Nanobody variants against profilin

The target is profilin from Psittacidae.

Target sequence: MDYWKQYINSILVDRIVEDVAIVGLSDNKCVWAAKPGGLLAAISPQEVGLITGQDRKMFLLTGITIAGKKCSVIRDNLLVDEDNVMDVRSKGNDSRSICIGKTPRALIFLMGKKGVHGGALNQKVHDMIVGMKV

Starting nanobody, numbered sequentially along the chain: EVQLVESGGGLVQAGGSLRLSCAASGFTVSRYIMYWYRQAPGKQRVVVASISISGSTAYSNSVKGRFTISRDNAKNTVYLQMNSLKPEDTAVYYCARANFRGEEVEWHWGQGTQVTVSS

Folding the sequences together gives this model.
Amino acid sequence: MDYWKQYINSILVDRIVEDVAIVGLSDNKCVWAAKPGGLLAAISPQEVGLITGQDRKMFLLTGITIAGKKCSVIRDNLLVDEDNVMDVRSKGNDSRSICIGKTPRALIFLMGKKGVHGGALNQKVHDMIVGMKV
Amino acid sequence: EVQLVESGGGLVQAGGSLRLSCAASGFTVSRYIMYWYRQAPGKQRVVVASISISGSTAYSNSVKGRFTISRDNAKNTVYLQMNSLKPEDTAVYYCARANFRGEEVEWHWGQGTQVTVSS
């Protein structure tokens, strides 16, 4: 039985969630689990490296890329221990809120359905971070 | 060790109600996302409802508006209030918690409680 599949499905049952991926922070930075056929399954190791990089000011000016999709950075506390969350919004006609959470071993990427405000995603990602640490 | 014990299942007529309980030991339910899953005969186990650490709830489309997940922290117990039951709700219902060990997920399940809805 694919235990990650059950976890991903449990996240996708929430009506505010469109897409989800869990990406490892190990040397290869590969996707551990994701919604099958979703955009976030295509997140690259290079994107993970940039997102977790120490130079945080660069992407406030230029944005970031998630699975090839350009995003504006709304708020970045990803590397702030008391928060560990970064809020972004994808650009283009079908703009979506995306919230990125960090645990010691992984990144959580959560994309909202159309019209879902980033604050709702932020709260869910905070709960997921706590759940994954224990 | 983590243990989850479901109770409250039984035979009920369509349109009726049941309340399932999940008594937890070995951990504090309010510190984890807690789930109800169900498994109908010949089908895969599927998520029905969840309650987050903050108390936010989520439901599958098939049960939304009819089922309510809740918890009682003093009793370390999670509940599933099931109203307006339909024959298609017939299943074994499982309480669950995920445990993350390294890069792997381990699920903790109860023994399940049978719910049978007659027409």

All structures and binding outcomes here are computed predictions, and none has been measured.

1. With S52->N/V105->F, the binder is predicted to bind far less tightly than the starting design, which remains the parent. In the parent, CDR2 residue S52 hydrogen-bonds to target D127, and CDR3 residue V105 rests against target Y3 and W4. The variant has no reliable placement on the target. Either larger side chain could crowd its site, but their effects cannot be separated.

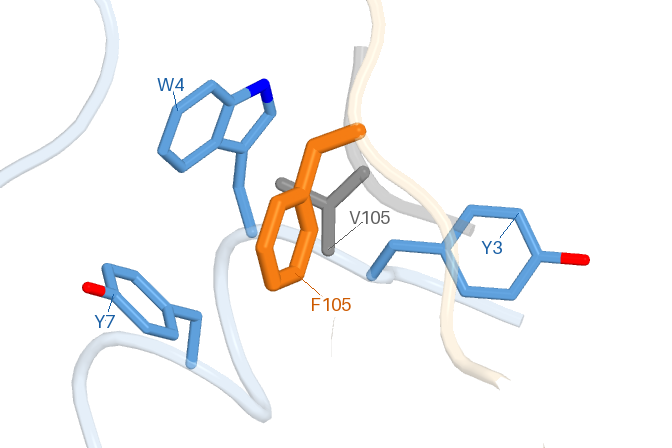
V105->F beside target Y3, W4 and Y7, with the old side chain gray, the new one orange and target residues blue. In every panel, a dashed line is a polar contact in that particular model; the text counts only contacts that most of the models share.

2. A58->R/G102->W/W107->A — predicted call: far worse. Binder W107 in CDR3 lies against target Y3, Q6 and Y7 and hydrogen-bonds to the Y3 backbone. Binder A58 meets target D14, while G102 only grazes target W32 and R105. Alanine has neither the broad ring nor the side-chain donor of tryptophan, a plausible cost, though the variant's binding mode is too uncertain to check.

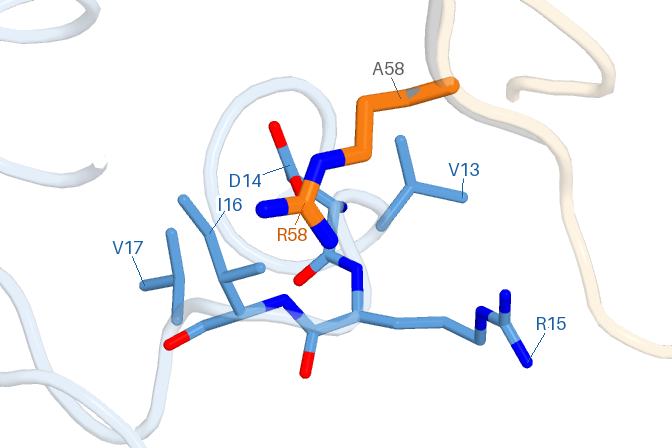
A58->R, overlaid on the parent's pose, near target V13, D14 and R15.

3. When Y32->G/Y59->E/V105->Y is introduced into the parent, predicted binding declines sharply. The swaps remove a CDR1 ring that contacts target V134, put a charge at the fringe of target V13, and enlarge the valine beside target Y3 and W4. No dependable complex emerges. This is a second loss with an aromatic at binder position 105, again in company with other swaps.

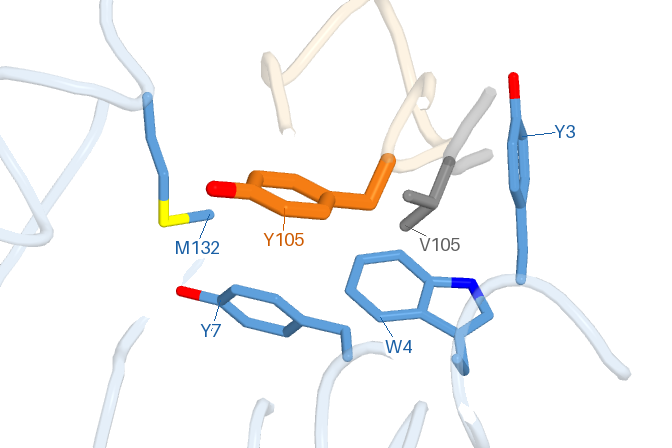
V105->Y with target Y3, W4, Y7 and M132.

4. With A58->Y/W107->H, the binder is expected to hold the target far less tightly, and its position becomes uncertain. Tyrosine adds bulk where alanine meets target D14. Histidine can donate a hydrogen bond, but offers less surface than tryptophan to target Y3, Q6 and Y7. As in variant 2, binder positions 58 and 107 change together, so either could be responsible.

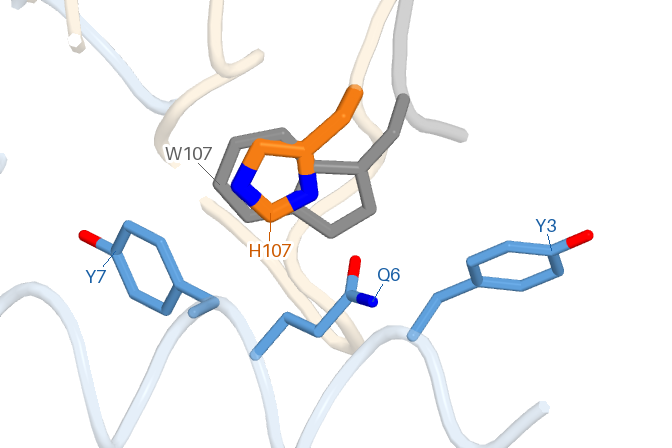
W107->H, overlaid on the parent's pose, beside target Y3, Q6 and Y7.

5. Y35->L/F100->Y/V105->G — predicted call: far worse. Leucine cannot make the hydrogen bond that binder Y35 forms with target S10. Binder F100 sits among target W4, Y7, G131 and M132, a largely nonpolar patch where an added hydroxyl may be unwelcome. Glycine removes the side chain facing target Y3 and W4. These costs are inferred from the parent, since the variant cannot be placed reliably.

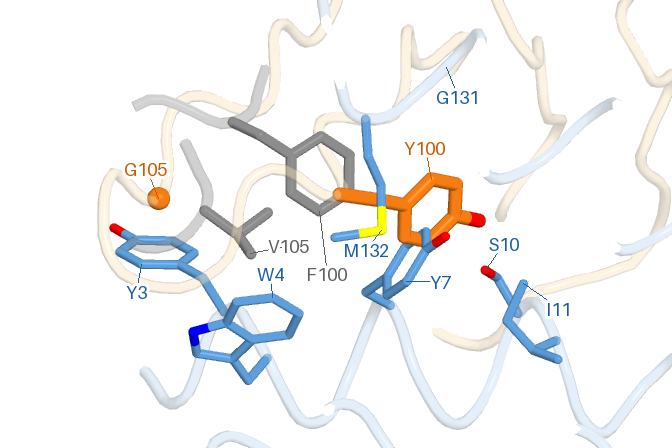
F100->Y/V105->G, overlaid on the parent's pose, with target Y3, W4, Y7 and M132.

6. When I33->R/R101->E/E103->Y enters the parent, modelled binding falls steeply. Binder I33 only brushes target D127, R101 has no steady partner, and E103 lies against target W32 while its backbone hydrogen-bonds to target W4. All three swaps alter charge and might disturb the binder's loops, but without a trustworthy complex the contacts do not explain the loss.

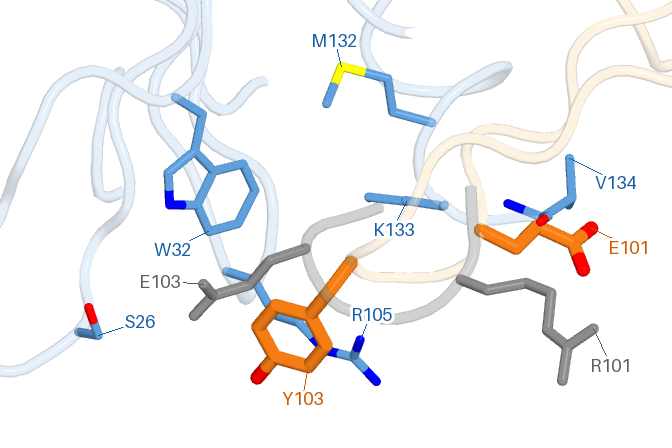
R101->E/E103->Y, overlaid on the parent's pose, near target W32, R105 and V134.

7. With S54->G/F100->R/E103->D, predicted binding is far weaker, with no settled arrangement on the target. Glycine removes the hydroxyl that bonds to target D127, and aspartate shortens the side chain beside target W32. Arginine brings a charge to the patch around target W4, Y7 and M132. Burying that charge would probably be costly, although this swap is not isolated.

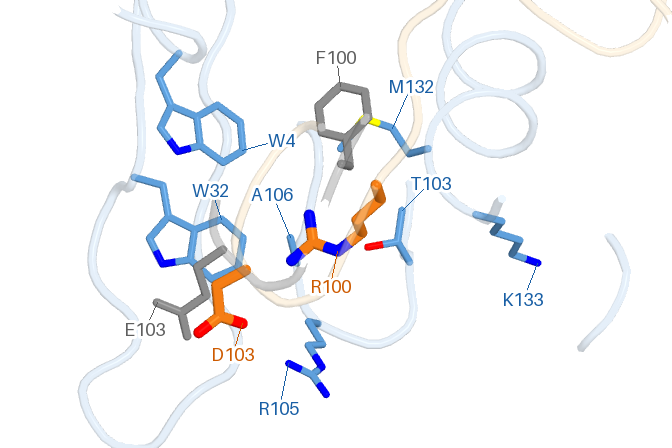
F100->R/E103->D with target W4, W32, R105 and M132.

8. S54->K/F100->I/E104->I — predicted call: better, and this variant becomes the parent. Binder K54 trades the hydrogen bond to target D127 for contact with Q123. Binder I100 keeps target W4, Y7 and M132 but no longer reaches G131. Where binder E104 skimmed target W4, I104 rests on target Y3. Elsewhere, binder I33 and I53 gain contact with target D127, and target Q6 gains a hydrogen bond from the binder's R45 backbone while losing binder W109. Branched nonpolar side chains may suit the target's aromatic N-terminal helix, but the gain belongs to the set.

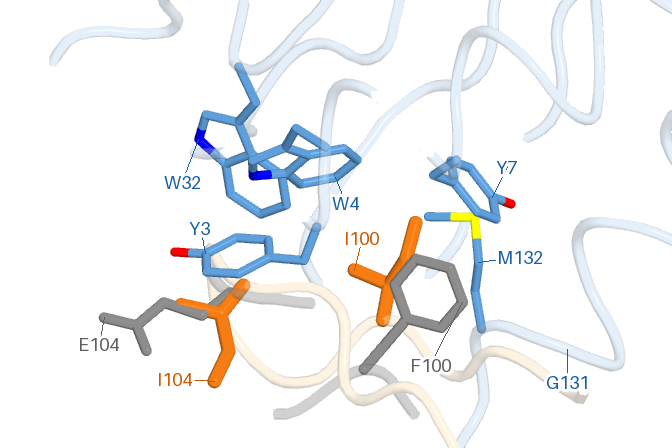
F100->I/E104->I with target Y3, W4, Y7 and M132.

9. When I100->F/E103->P is introduced into the new parent, predicted binding declines. Binder F100 regains target G131, and P103 preserves both the backbone hydrogen bond to target W4 and the contact with W32. Farther off, binder I33 shifts from target D127 to G131 and binder S52 meets D127, while hydrogen bonds from binder Y35 to target S10 and binder R45 to target Q6 disappear. A small reseating of the binder may cost more than the extra contact returns.

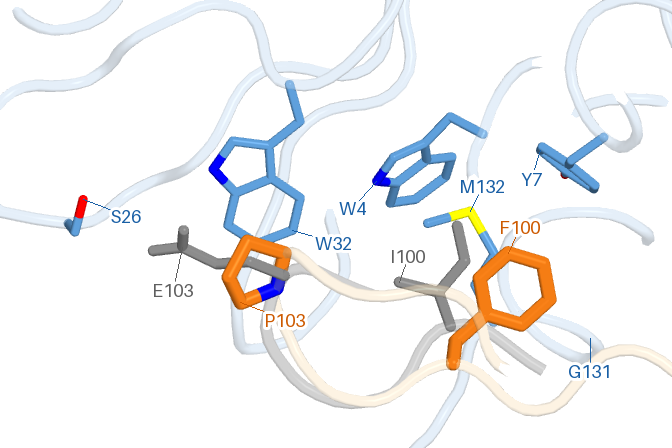
I100->F/E103->P with target W4, Y7, W32 and G131.

10. With I100->F/G102->L/I104->Y, the modelled binder holds the target far less tightly. Binder F100 again reaches target G131 and L102 meets target R105, but Y104 gives up target Y3 and only grazes W4. Binder S56 gains a hydrogen bond to target D127 as I33 and I53 lose contact there, and the bond from binder R45 to target Q6 goes. Both returns to phenylalanine lose, which suggests that isoleucine fits this parent better.

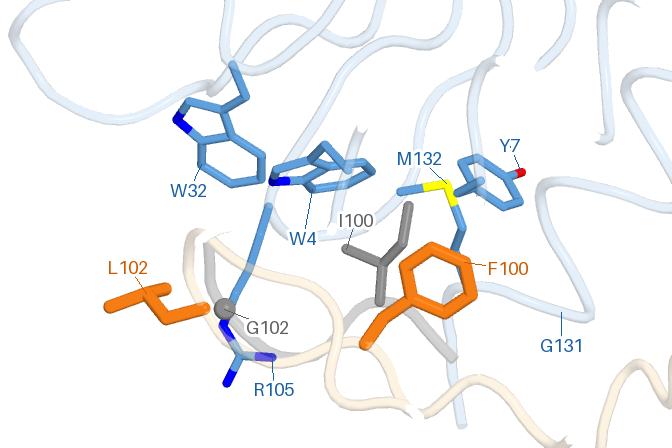
I100->F/G102->L with target W4, R105, G131 and M132.

11. S50->R/N99->F/R101->S — predicted call: far worse. In the parent, binder S50 lightly touches target V13, N99 rests against target V134, and R101 skirts target R105 and V134. The variant has no well-defined pose. Arginine and phenylalanine may be too large for their sites, but these modest parent contacts do not settle the cause.

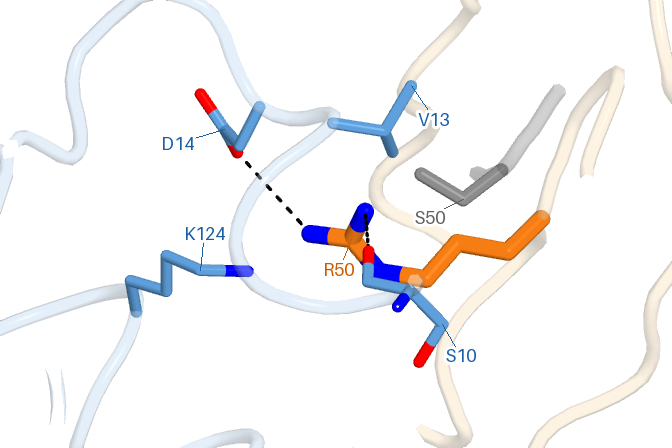
S50->R near target S10, V13, D14 and K124.

12. When I53->D/K54->Y/I100->T is made in the parent, computed binding drops steeply and the docking becomes unreliable. Binder I53 contacts target D127 and V130, so aspartate there could face a like charge. Tyrosine replaces the flexible lysine against target Q123. Threonine keeps isoleucine's branching but offers a smaller, more polar surface to target W4, Y7 and M132. Any of these could contribute.

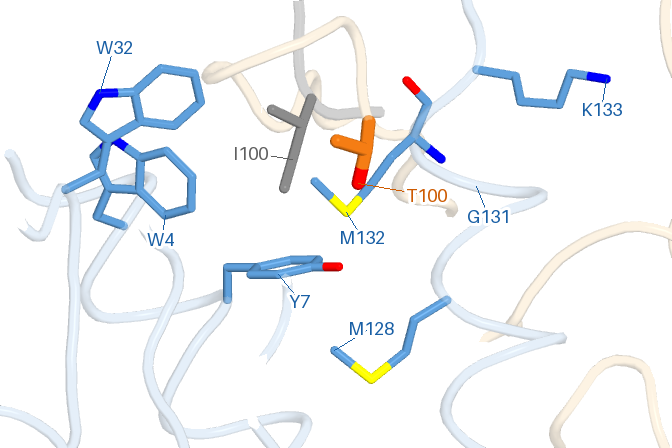
I100->T, overlaid on the parent's pose, among target W4, Y7 and M132.

13. With G102->L/E103->P, the binder is predicted to bind about as tightly, and the parent stays. Unlike the glycine, binder L102 makes firm contact with target W4, W32 and R105, and its backbone hydrogen-bonds to R105. Binder P103 retains the glutamate's contacts. However, binder I33 and I53 lose target D127, and binder R45 loses its bond to target Q6. Gains in CDR3 may be offset by these losses.

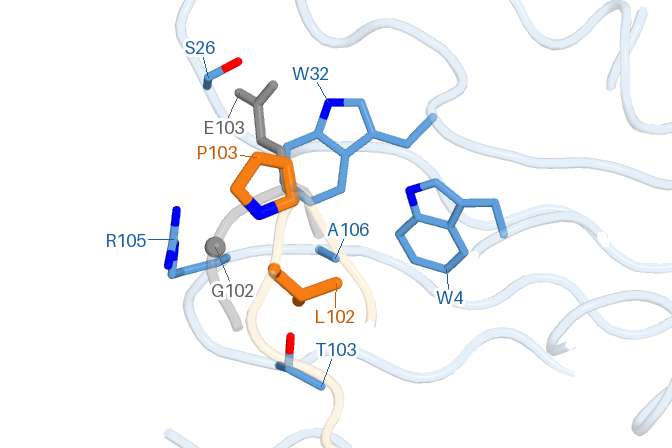
G102->L/E103->P with target W4, W32 and R105.

14. R31->A/Y35->L/S52->M — predicted call: far worse, with no credible bound arrangement. In this parent, binder R31 and S52 have only glancing contact with target V130 and D127, respectively, whereas Y35 lies against target S10 and hydrogen-bonds to it. Both variants with L35 fare badly, consistent with a need for the tyrosine, though the long methionine could also crowd target D127.

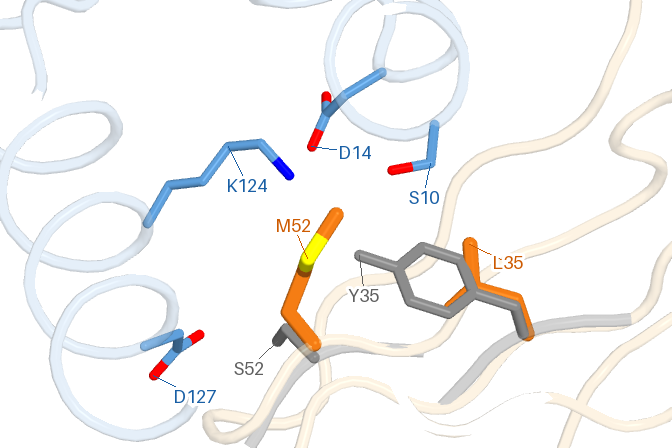
Y35->L/S52->M, overlaid on the parent's pose, near target S10 and D127.

15. When E103->Y/I104->Y/V105->Y is introduced, expected binding declines heavily. These three CDR3 residues normally cover target W32, Y3, W4 and Y7, and the variant's contacts cannot be read with confidence. An aromatic target surface does not necessarily favor aromatic partners: three adjacent tyrosines may overfill the space or reshape the loop.

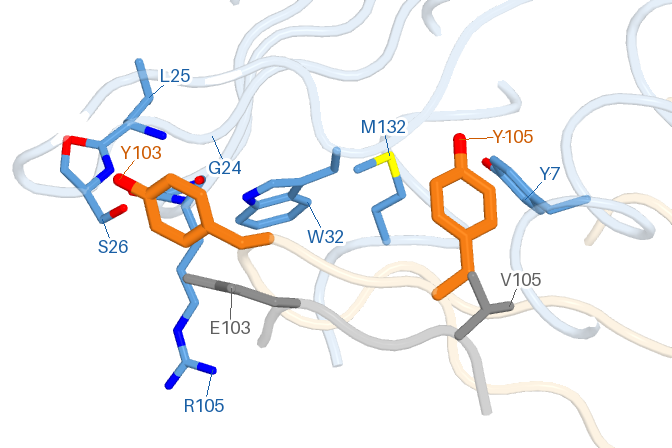
E103->Y/V105->Y, overlaid on the parent's pose, with target Y7, W32 and R105.

16. With I33->T/K54->S/E103->P, the binder is predicted to bind more tightly, and this variant becomes the parent. Binder T33 has no steady contact where isoleucine met target D127 and M128. The restored S54 exchanges contact with target Q123 for a hydrogen bond to D127, which now lies against binder S52 instead of I53. Binder P103 keeps the contacts with target W4 and W32. Polar neighbors may suit the aspartate, and proline may stiffen CDR3, but P103 also appears in a losing and a neutral variant, so it cannot take the credit.

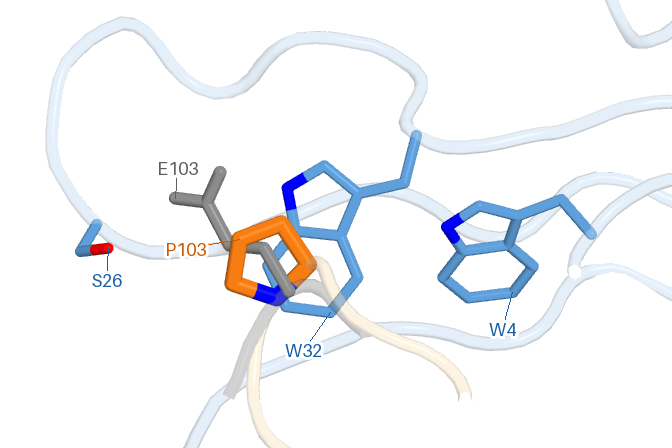
E103->P with target W4, S26 and W32.

17. I53->Y/A58->R/G102->Y — predicted call: far worse. Binder Y53 keeps target V130 and adds D127. Binder R58 forms a salt bridge with target D14 but also approaches the positive target K124. Binder Y102 settles against target W32, which P103 loses. Elsewhere, binder R31 and I104 gain target K133 and Y3, while binder Y32 and A98 lose target V134 and Y7. Repulsion and displaced contacts may outweigh the additions; a new salt bridge alone does not ensure a better prediction.

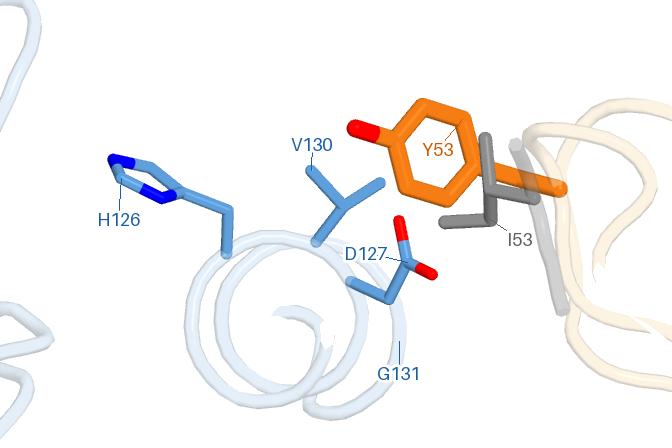
I53->Y beside target H126, D127, V130 and G131.

18. When S52->G/I53->S is introduced into the parent, predicted binding improves, and both swaps are kept. Binder G52 gives up the serine's hydrogen bond to target D127, while S53 makes one in place of isoleucine's contact with target V130. Binder S54 adds a backbone hydrogen bond to D127 and contact with target Q123, although binder Y32 loses target V134. Glycine may give CDR2 the room or flexibility to gather donors around the carboxylate, but the two swaps are only seen together.

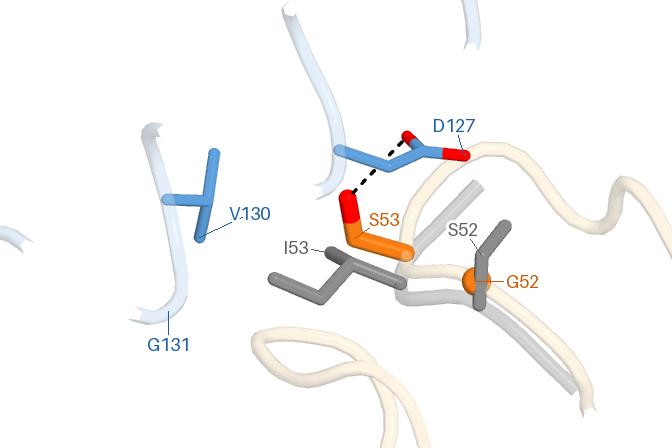
S52->G/I53->S with target D127, V130 and G131.

Variant 18 is the best design overall and is predicted to bind far better than the start. It carries I33->T/S52->G/I53->S/F100->I/E103->P/E104->I, with position 54 back at its original serine.

Final sequence: EVQLVESGGGLVQAGGSLRLSCAASGFTVSRYTMYWYRQAPGKQRVVVASIGSSGSTAYSNSVKGRFTISRDNAKNTVYLQMNSLKPEDTAVYYCARANIRGPIVEWHWGQGTQVTVSS

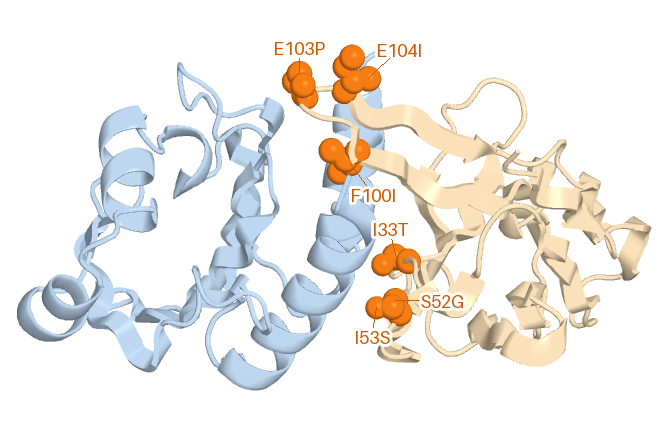
The final complex, with the target pale blue, the binder pale orange and side chains that differ from the start as orange spheres.

The predictions favor a binder that covers the target's aromatic N-terminal helix with a closely fitted, nonpolar CDR3. Binder I100 meets target W4, Y7 and M132, V105 meets target Y3, W4 and Y7, and W107 supplies a broad ring and a hydrogen bond to the target Y3 backbone. At binder position 103, either glutamate or proline maintains the backbone bond to target W4 and the contact with W32. At target D127, the predictions favor small hydrogen-bond donors, here binder S53 and S54 following G52. The best design also retains binder Y35 at target S10 and A58 at target D14, along with the untested framework contacts of Y37 and W109 at target Q6 and V47 at target S10 and V13.

The predictions disfavor variants with aromatics or glycine at binder position 105, polar or charged residues at 100, bulky residues at 58, or smaller replacements for Y35 and W107. Every variant combines swaps, so these preferences are inferences. Overall, they favor keeping both target patches engaged over adding bulk that gains a contact in one place and loses others elsewhere.